The target was the terminase small subunit: MSEVTELENQKDQYKELIATRDAIKRLESNPDFKKVIIDQYCIKECARYIGVAGDPAVSKEDRDLALEMGKAGQHLKRWLNVSIRMGDHAENELPELENAITEVQSQSGE

The starting binder was a nanobody, numbered sequentially along its chain: QVQLQESGGGSVQAGGSLKLSCAASGRVFSFYAIGWFRQAPGQDREFVATIGRRGSTDYADSVKGRFTISRDNAKNTGYLQMNSLKPEDTAVYYCAAGLLFLPDGEAITQYWGQGTQVTVSS

This is the structural model for those sequences.
Amino acid sequence: MSEVTELENQKDQYKELIATRDAIKRLESNPDFKKVIIDQYCIKECARYIGVAGDPAVSKEDRDLALEMGKAGQHLKRWLNVSIRMGDHAENELPELENAITEVQSQSGE
Amino acid sequence: QVQLQESGGGSVQAGGSLKLSCAASGRVFSFYAIGWFRQAPGQDREFVATIGRRGSTDYADSVKGRFTISRDNAKNTGYLQMNSLKPEDTAVYYCAAGLLFLPDGEAITQYWGQGTQVTVSS
């Protein structure tokens, strides 16, 4: 794989990370996303499952399943947060990556 | 494609120092961020340090002020200088190359080394 091709692949990956971050930010500015996904699902529904996981009247098998269901909201919130931070990192690095591509193209006559 | 090989591990007394090297093969090593991770027996692999293509660095809180990551792109080599070593630093240390590394251990990694043992006795 040529140096130019490898750097262009990295640029495409950075652009995907930036696009994902931008899409998440648009979702987070949407009141229905905040209400339904963040507040209702990630917080309230997952808290209900944690309550089931601690209920001695519920079978152990169902308590174990409820515990896993109760974690789901934090996994989603973590993924959203990480995806934003990866996009921010990619955006900060993109100008230097573009300079590197230009530099390599200039040296190779591309 | 990149192949990574760590070296410089060994045994040292608490308070001592070691310098790990991560030698890379491949024409494009300088275009990757370099990360160091470590794994003690029975523990999850944990982030130690990263250095970006332009030399920006981040460290895990547990090693800040004691460890220094660096790179020499002309030699296709990354380094981890470990000072003031403690018994809790005992682990297998892995070098990684990737698109990015975040300080909390989240990363887009593409290549991993085989690891080098570091043992710090009290």

Every structure and every judgement of binding below came from prediction rather than measurement.

When the binder took on Y32F in CDR1 and L102N in CDR3, its predicted engagement with the target was severely impaired. In the starting design, Y32 lay against target E6 and hydrogen-bonded to it, while L102 rested on target R85. The mutant could not be placed reliably. Losing the tyrosine hydroxyl or making the leucine polar could each have been responsible.

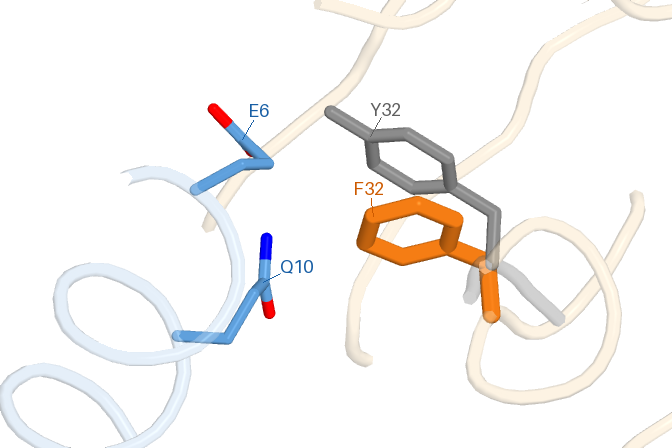
Binder replacement Y32F is shown near target E6 and Q10, with the old side chain gray, the new one orange and target residues blue. Only one of the repeated predictions is pictured each time, with dashes for its possible hydrogen bonds; some don't hold up in repeat predictions, and the text doesn't count them.

A107L in the binder's CDR3 greatly weakened predicted binding. The alanine had only grazed target M86, and the mutant had no dependable bound position. The loop may have lacked room for a larger side chain at this point.

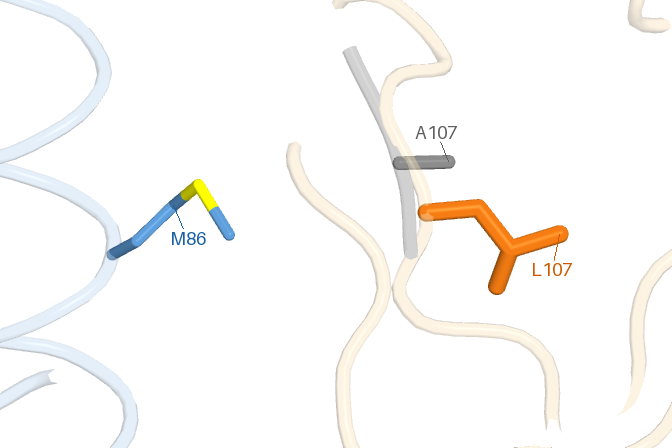
Binder replacement A107L is shown beside target M86.

The effect of S56G and D58Y, both in CDR2, was to weaken predicted binding. Neither original residue had a steady contact with the target, and the mutant's placement was uncertain, so the contacts did not explain the loss.

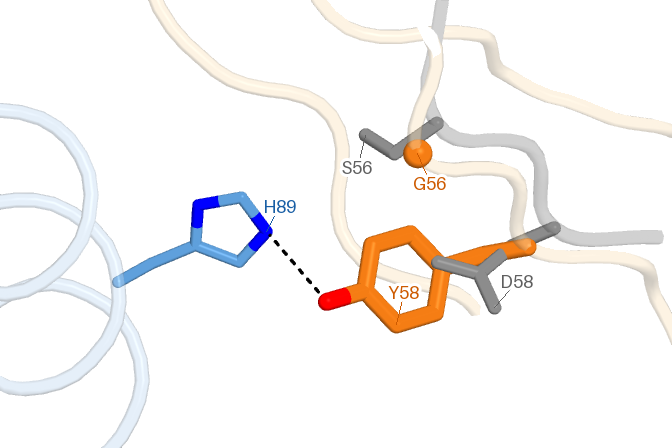
Binder replacements S56G and D58Y appear with target H89.

Carrying R53H in CDR2, the binder formed a modelled interaction far weaker than that of the running best. R53 had made a salt bridge with target E93 and a hydrogen bond to its backbone. Histidine is shorter and mostly uncharged, so it probably could not match the arginine's polar reach, although no reliable structure confirmed this.

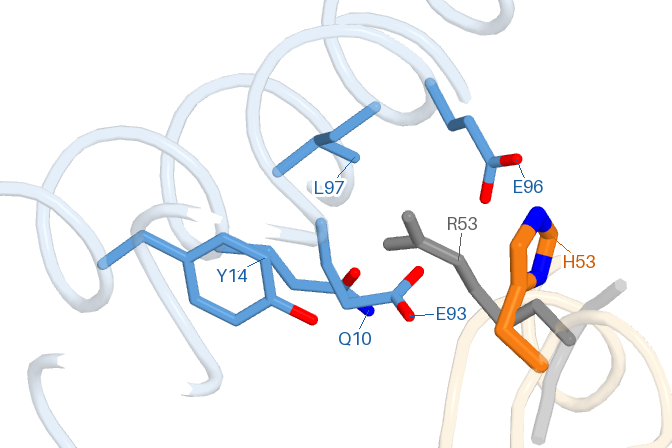
Binder replacement R53H is shown among target Q10, Y14, E93, E96 and L97.

With L100R in CDR3, the binder's engagement was expected to be much impaired. L100 had nestled against target M86 and H89, whose thioether and ring offer good surfaces for a hydrocarbon side chain. The mutant's contacts were unresolved, but a long, charged residue plausibly suited this patch poorly.

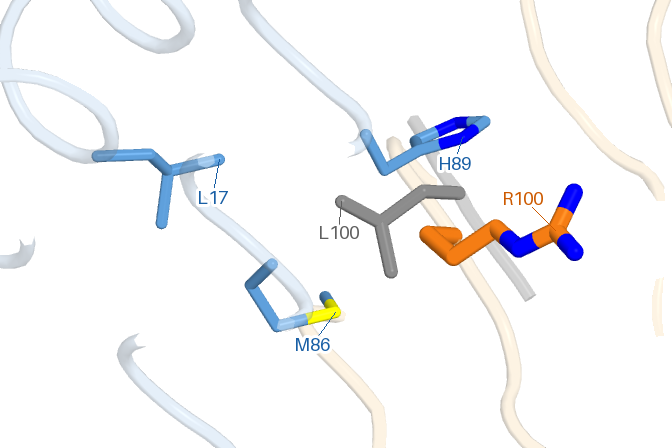
Binder replacement L100R appears with target L17, M86 and H89.

L102F in the binder weakened computed binding. The leucine had leaned on target R85, a charged residue whose long stem also provides nonpolar surface. Phenylalanine kept the hydrophobic character but gave no trustworthy arrangement, suggesting that size or shape also mattered.

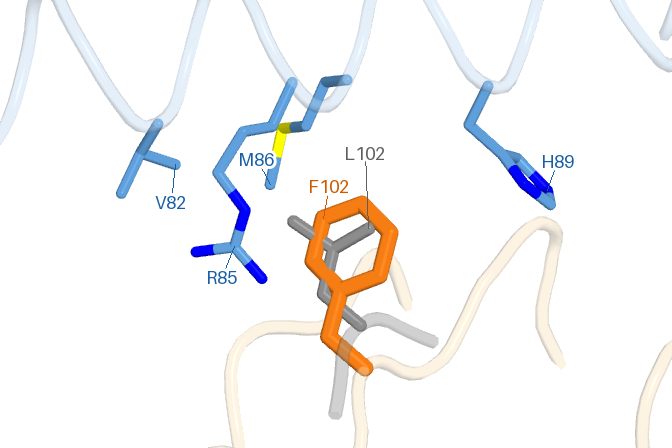
Binder replacement L102F is drawn with target V82, R85, M86 and H89.

What E106V in CDR3 did to predicted binding was weaken it. The glutamate had lain against target R78 and V82 and formed a salt bridge with the arginine. The new contacts could not be established, but valine has neither the charge nor the length for that pairing, which likely accounted for the decline.

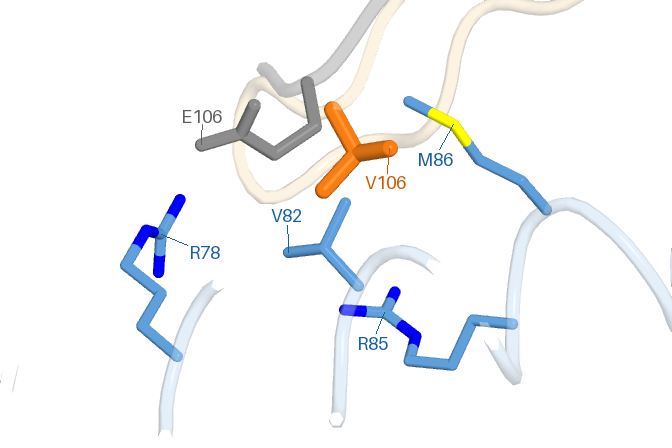
Binder replacement E106V is shown near target R78, V82, R85 and M86.

The mutant carrying D104I in CDR3 was predicted to interact far more weakly than the running best. D104 had formed salt bridges with target R78 and R85. No settled complex emerged with isoleucine, whose side chain presumably left these arginines without a polar partner at this position.

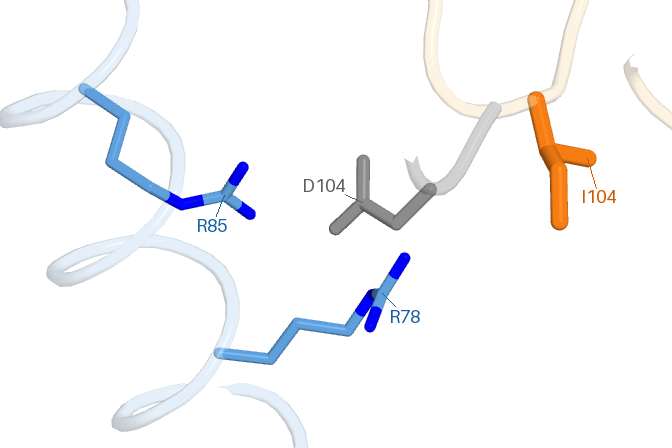
Binder replacement D104I is shown near target R78 and R85, with the mutant laid onto the earlier design's pose.

When the binder took on F101W and I108L in CDR3, its modelled engagement fell sharply. F101 had made no consistent contact, whereas I108 had sat against the hydrophobic target residues L17 and M86. The mutant's position was uncertain. Altered branching at 108 or a bulkier ring at 101 could have disturbed the fit, and the two were not tested separately.

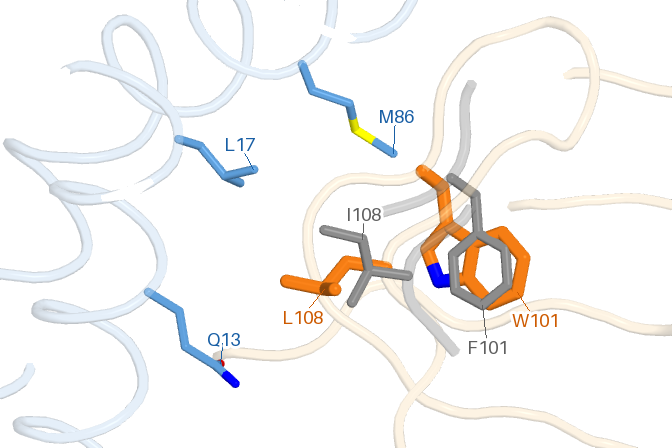
Binder replacements F101W and I108L appear with target Q13, L17 and M86.

L100Y in the binder reduced predicted binding. The leucine's contacts with target M86 and H89 could not be compared with those of the tyrosine, which was not reliably placed. Together with L100R, the result suggested that this site preferred a compact aliphatic side chain to a larger, more polar one.

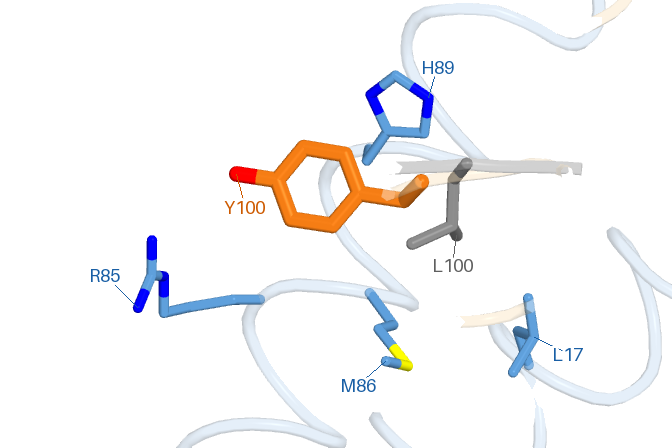
Binder replacement L100Y is drawn with target L17, R85, M86 and H89.

The combined effect of F31I in CDR1 and L100H in CDR3 was to weaken predicted binding greatly. F31 had touched target L7 and V104, and L100 had met target M86 and H89. The mutant lacked a well-defined binding mode. The loss was consistent with the earlier replacements of L100, although F31I may also have contributed.

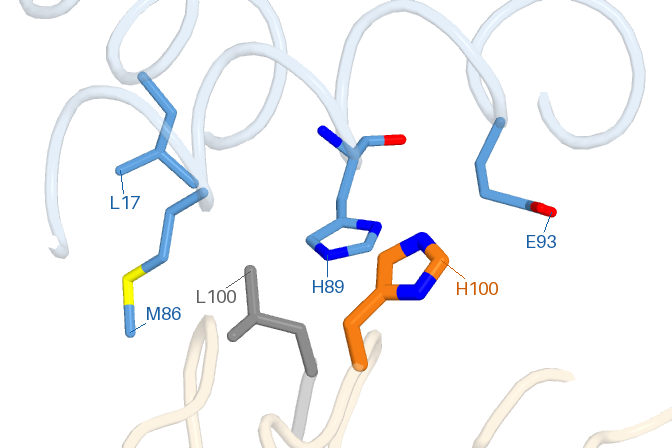
Binder replacement L100H is shown among target L17, M86, H89 and E93.

Carrying L102I, the binder formed a computed interaction far weaker than that of the running best, which was still the starting design. Isoleucine matches leucine in size but branches closer to the backbone. That difference may have spoiled the fit against target R85 or changed the loop's shape, but the model was too uncertain to tell.

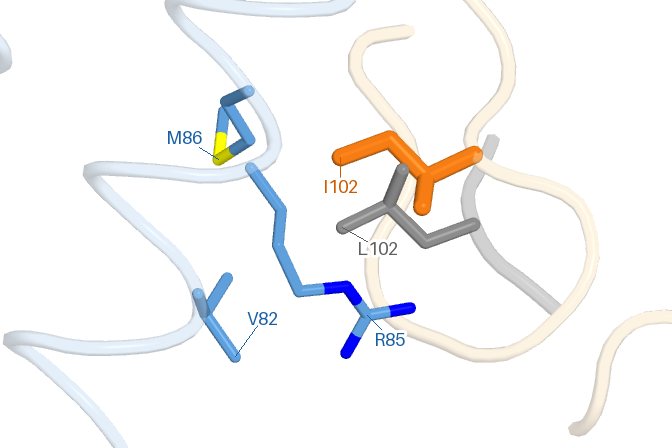
Binder replacement L102I appears beside target V82, R85 and M86.

When the binder took on F31L, its predicted engagement was enhanced, and this mutant became the running best. Where phenylalanine had touched target L7 and V104, leucine lay along target E3, E6 and L7, with a backbone hydrogen bond to target Q10. Elsewhere, binder R53 exchanged its bonds to target E93 for a hydrogen bond to target Y14, binder L102 gained contact with target H89, and binder V28 left target E6. The smaller side chain apparently let the nanobody settle differently against the target's helices.

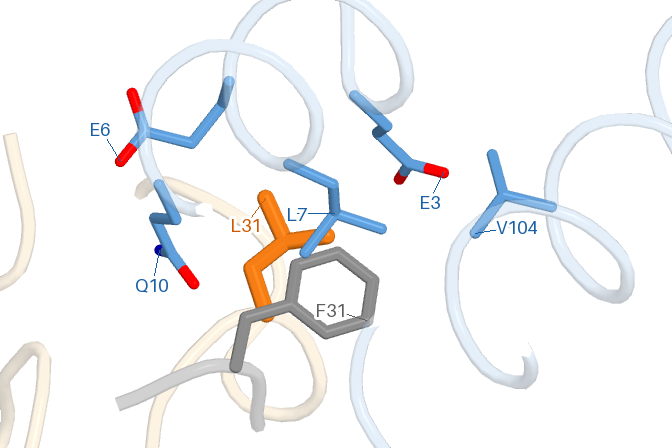
Binder replacement F31L is shown with target E3, E6, L7, Q10 and V104.

R54G in the binder's CDR2 strengthened predicted binding and was carried forward with F31L. In the preceding design, R54 had pressed against target E96 and N99, with a backbone hydrogen bond to E96 and a salt bridge to target E103. Glycine only brushed target E96, so the contacts did not explain the gain. Less bulk or greater backbone freedom may have helped the loop.

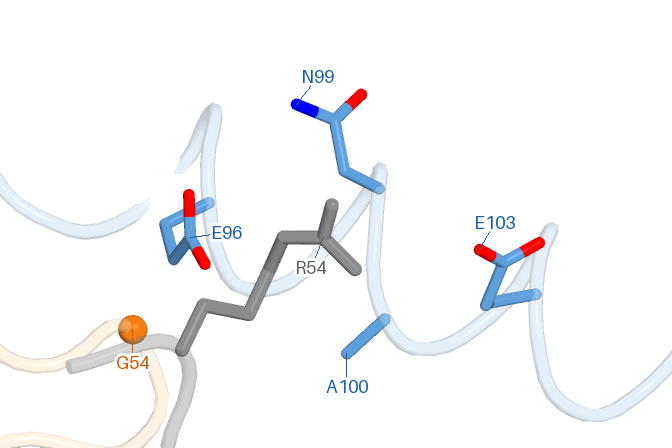
Binder replacement R54G is drawn with target E96, N99, A100 and E103.

What A33P in CDR1 and D104T in CDR3 did to modelled binding was strengthen it, and both joined the running best. A33 had had no steady contact, and proline only lightly met target Y14. D104, by then salt-bridged to target R85 alone, gave way to a threonine that hydrogen-bonded to the same residue. New salt bridges linked binder R27 to target E3 and binder E106 to target R85. Set beside D104I, this suggested that position 104 needed polarity more than charge. Proline might also have stiffened CDR1, and neither replacement could be credited alone.

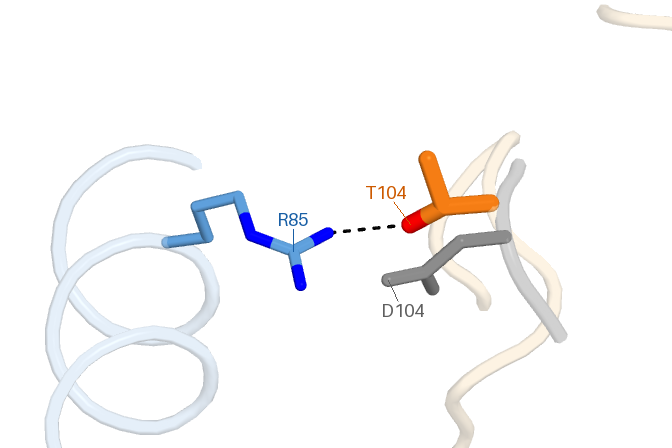
Binder replacement D104T is shown beside target R85.

Carrying Y32E, the binder was predicted to interact far more weakly than the running best. The tyrosine had hydrogen-bonded to target E6 and rested against both it and target Q10. Glutamate lost those contacts and brought a negative charge close to target E6, so repulsion probably compounded the loss of the ring and its hydroxyl.

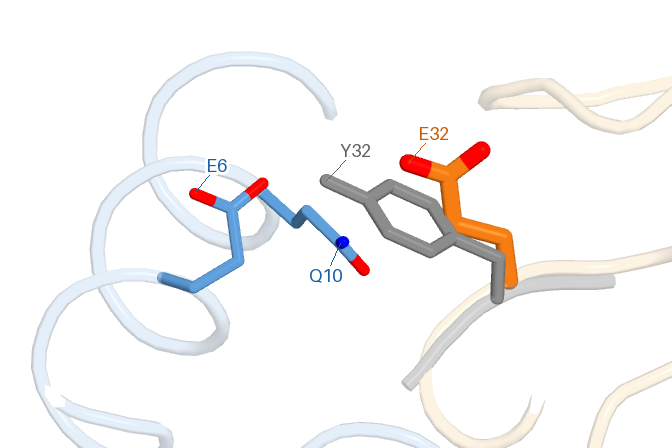
Binder replacement Y32E appears with target E6 and Q10.

With G54M in CDR2 and L99D in CDR3, the binder's expected engagement was severely impaired. Methionine made more contact than glycine had, meeting target E96 and A100 and adding a backbone hydrogen bond to E96. Binder R53 and F101 also gained backbone hydrogen bonds, to target E96 and H89 respectively. However, L99 had fitted against target Q10, Q13 and Y14, with a backbone hydrogen bond to Y14, and aspartate retained only the Q13 contact. Putting a charge in place of that well-seated leucine seemed the likelier cause, though G54M could not be excluded.

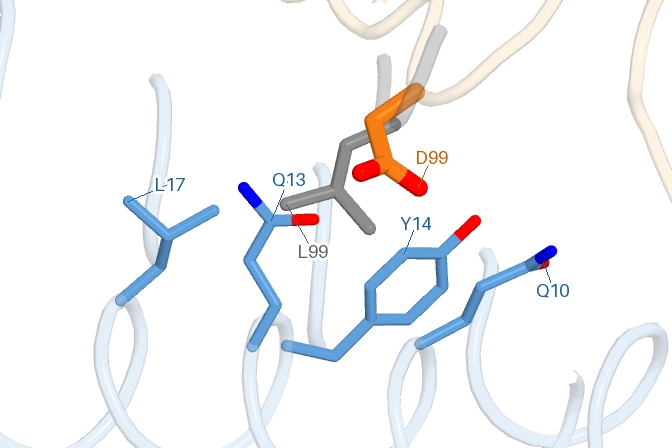
Binder replacement L99D is shown among target Q10, Q13, Y14 and L17.

V28A in the binder's CDR1 left predicted binding about as it was and was not retained. The valine no longer had a steady contact in the running best, and alanine merely skimmed target E3. Neighbouring binder R27 moved its salt bridge from target E3 to E6, plausibly an even exchange.

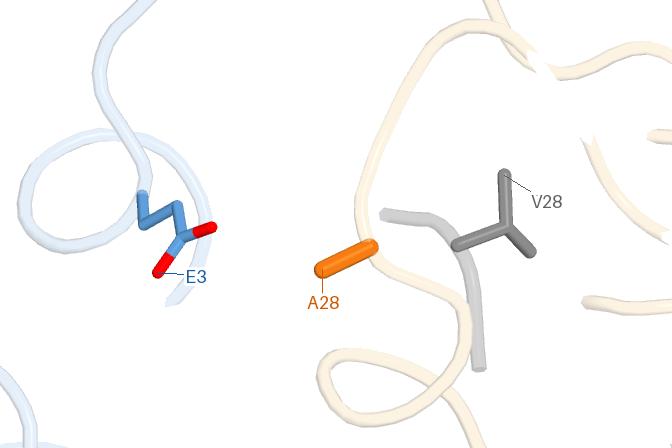
Binder replacement V28A is drawn beside target E3.

The effect of R53K and L102T together was to weaken computed binding greatly. R53 had hydrogen-bonded to target Q10 and Y14 and lain against target Y14 and L97, whereas lysine made only glancing contacts with target L7, Q10, E96 and L97. Threonine at 102 kept target M86 and H89 but lost R85, and binder E106 lost its salt bridge to target R78. New contacts from binder L100 to target Y14 and A90, and a backbone hydrogen bond between binder F101 and target H89, evidently did not compensate. Arginine's flat, hydrogen-bonding head and leucine's shape may both have mattered, since each position had also proved sensitive alone.

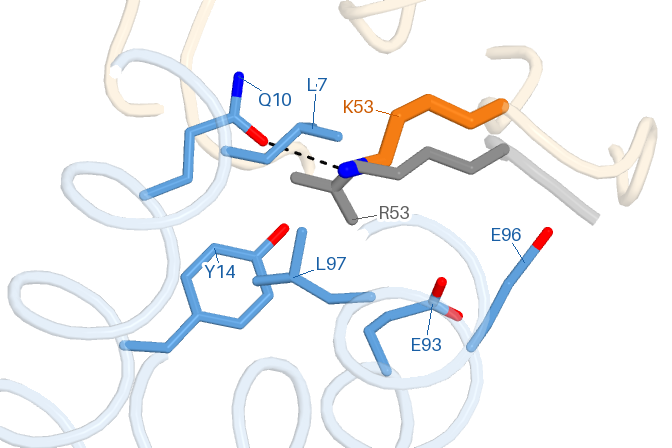
Binder replacement R53K appears with target L7, Q10, Y14, E93, E96 and L97.

The best design overall carried F31L, A33P, R54G and D104T. It was predicted to bind far better than the starting nanobody, and its interface was modelled with moderate confidence.

Its sequence was: QVQLQESGGGSVQAGGSLKLSCAASGRVFSLYPIGWFRQAPGQDREFVATIGRGGSTDYADSVKGRFTISRDNAKNTGYLQMNSLKPEDTAVYYCAAGLLFLPTGEAITQYWGQGTQVTVSS

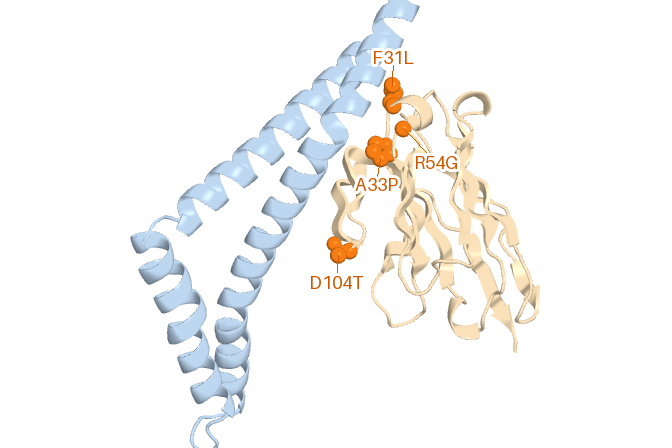
The whole final complex is shown with the target pale blue, the binder pale orange and the side chains that differ from the start as orange spheres.

For this helical site, the predictions favored closely fitted aliphatic side chains flanked by polar partners. CDR3 supplied much of the nonpolar contact, with L99 against target Q10, Q13 and Y14, L100 and L102 around target M86 and H89, and I108 against target L17 and M86. Target R78 and R85 were best met by glutamate at binder position 106 and a small polar residue at 104, where threonine did well in combination with proline at 33. Along the target's first helix, the favored binder residues were leucine at 31, tyrosine at 32 to hydrogen-bond with target E6, and arginine at 53 to reach target Q10 and Y14, while binder R27 paired with target E3. Glycine was preferred to arginine at binder position 54, and position 28 tolerated alanine.

The predictions disfavored added bulk at binder position 107, larger or more polar residues at 100, nonpolar residues at 104 and 106, an acid at 32 and probably at 99, and even close hydrophobic substitutes for leucine at 102.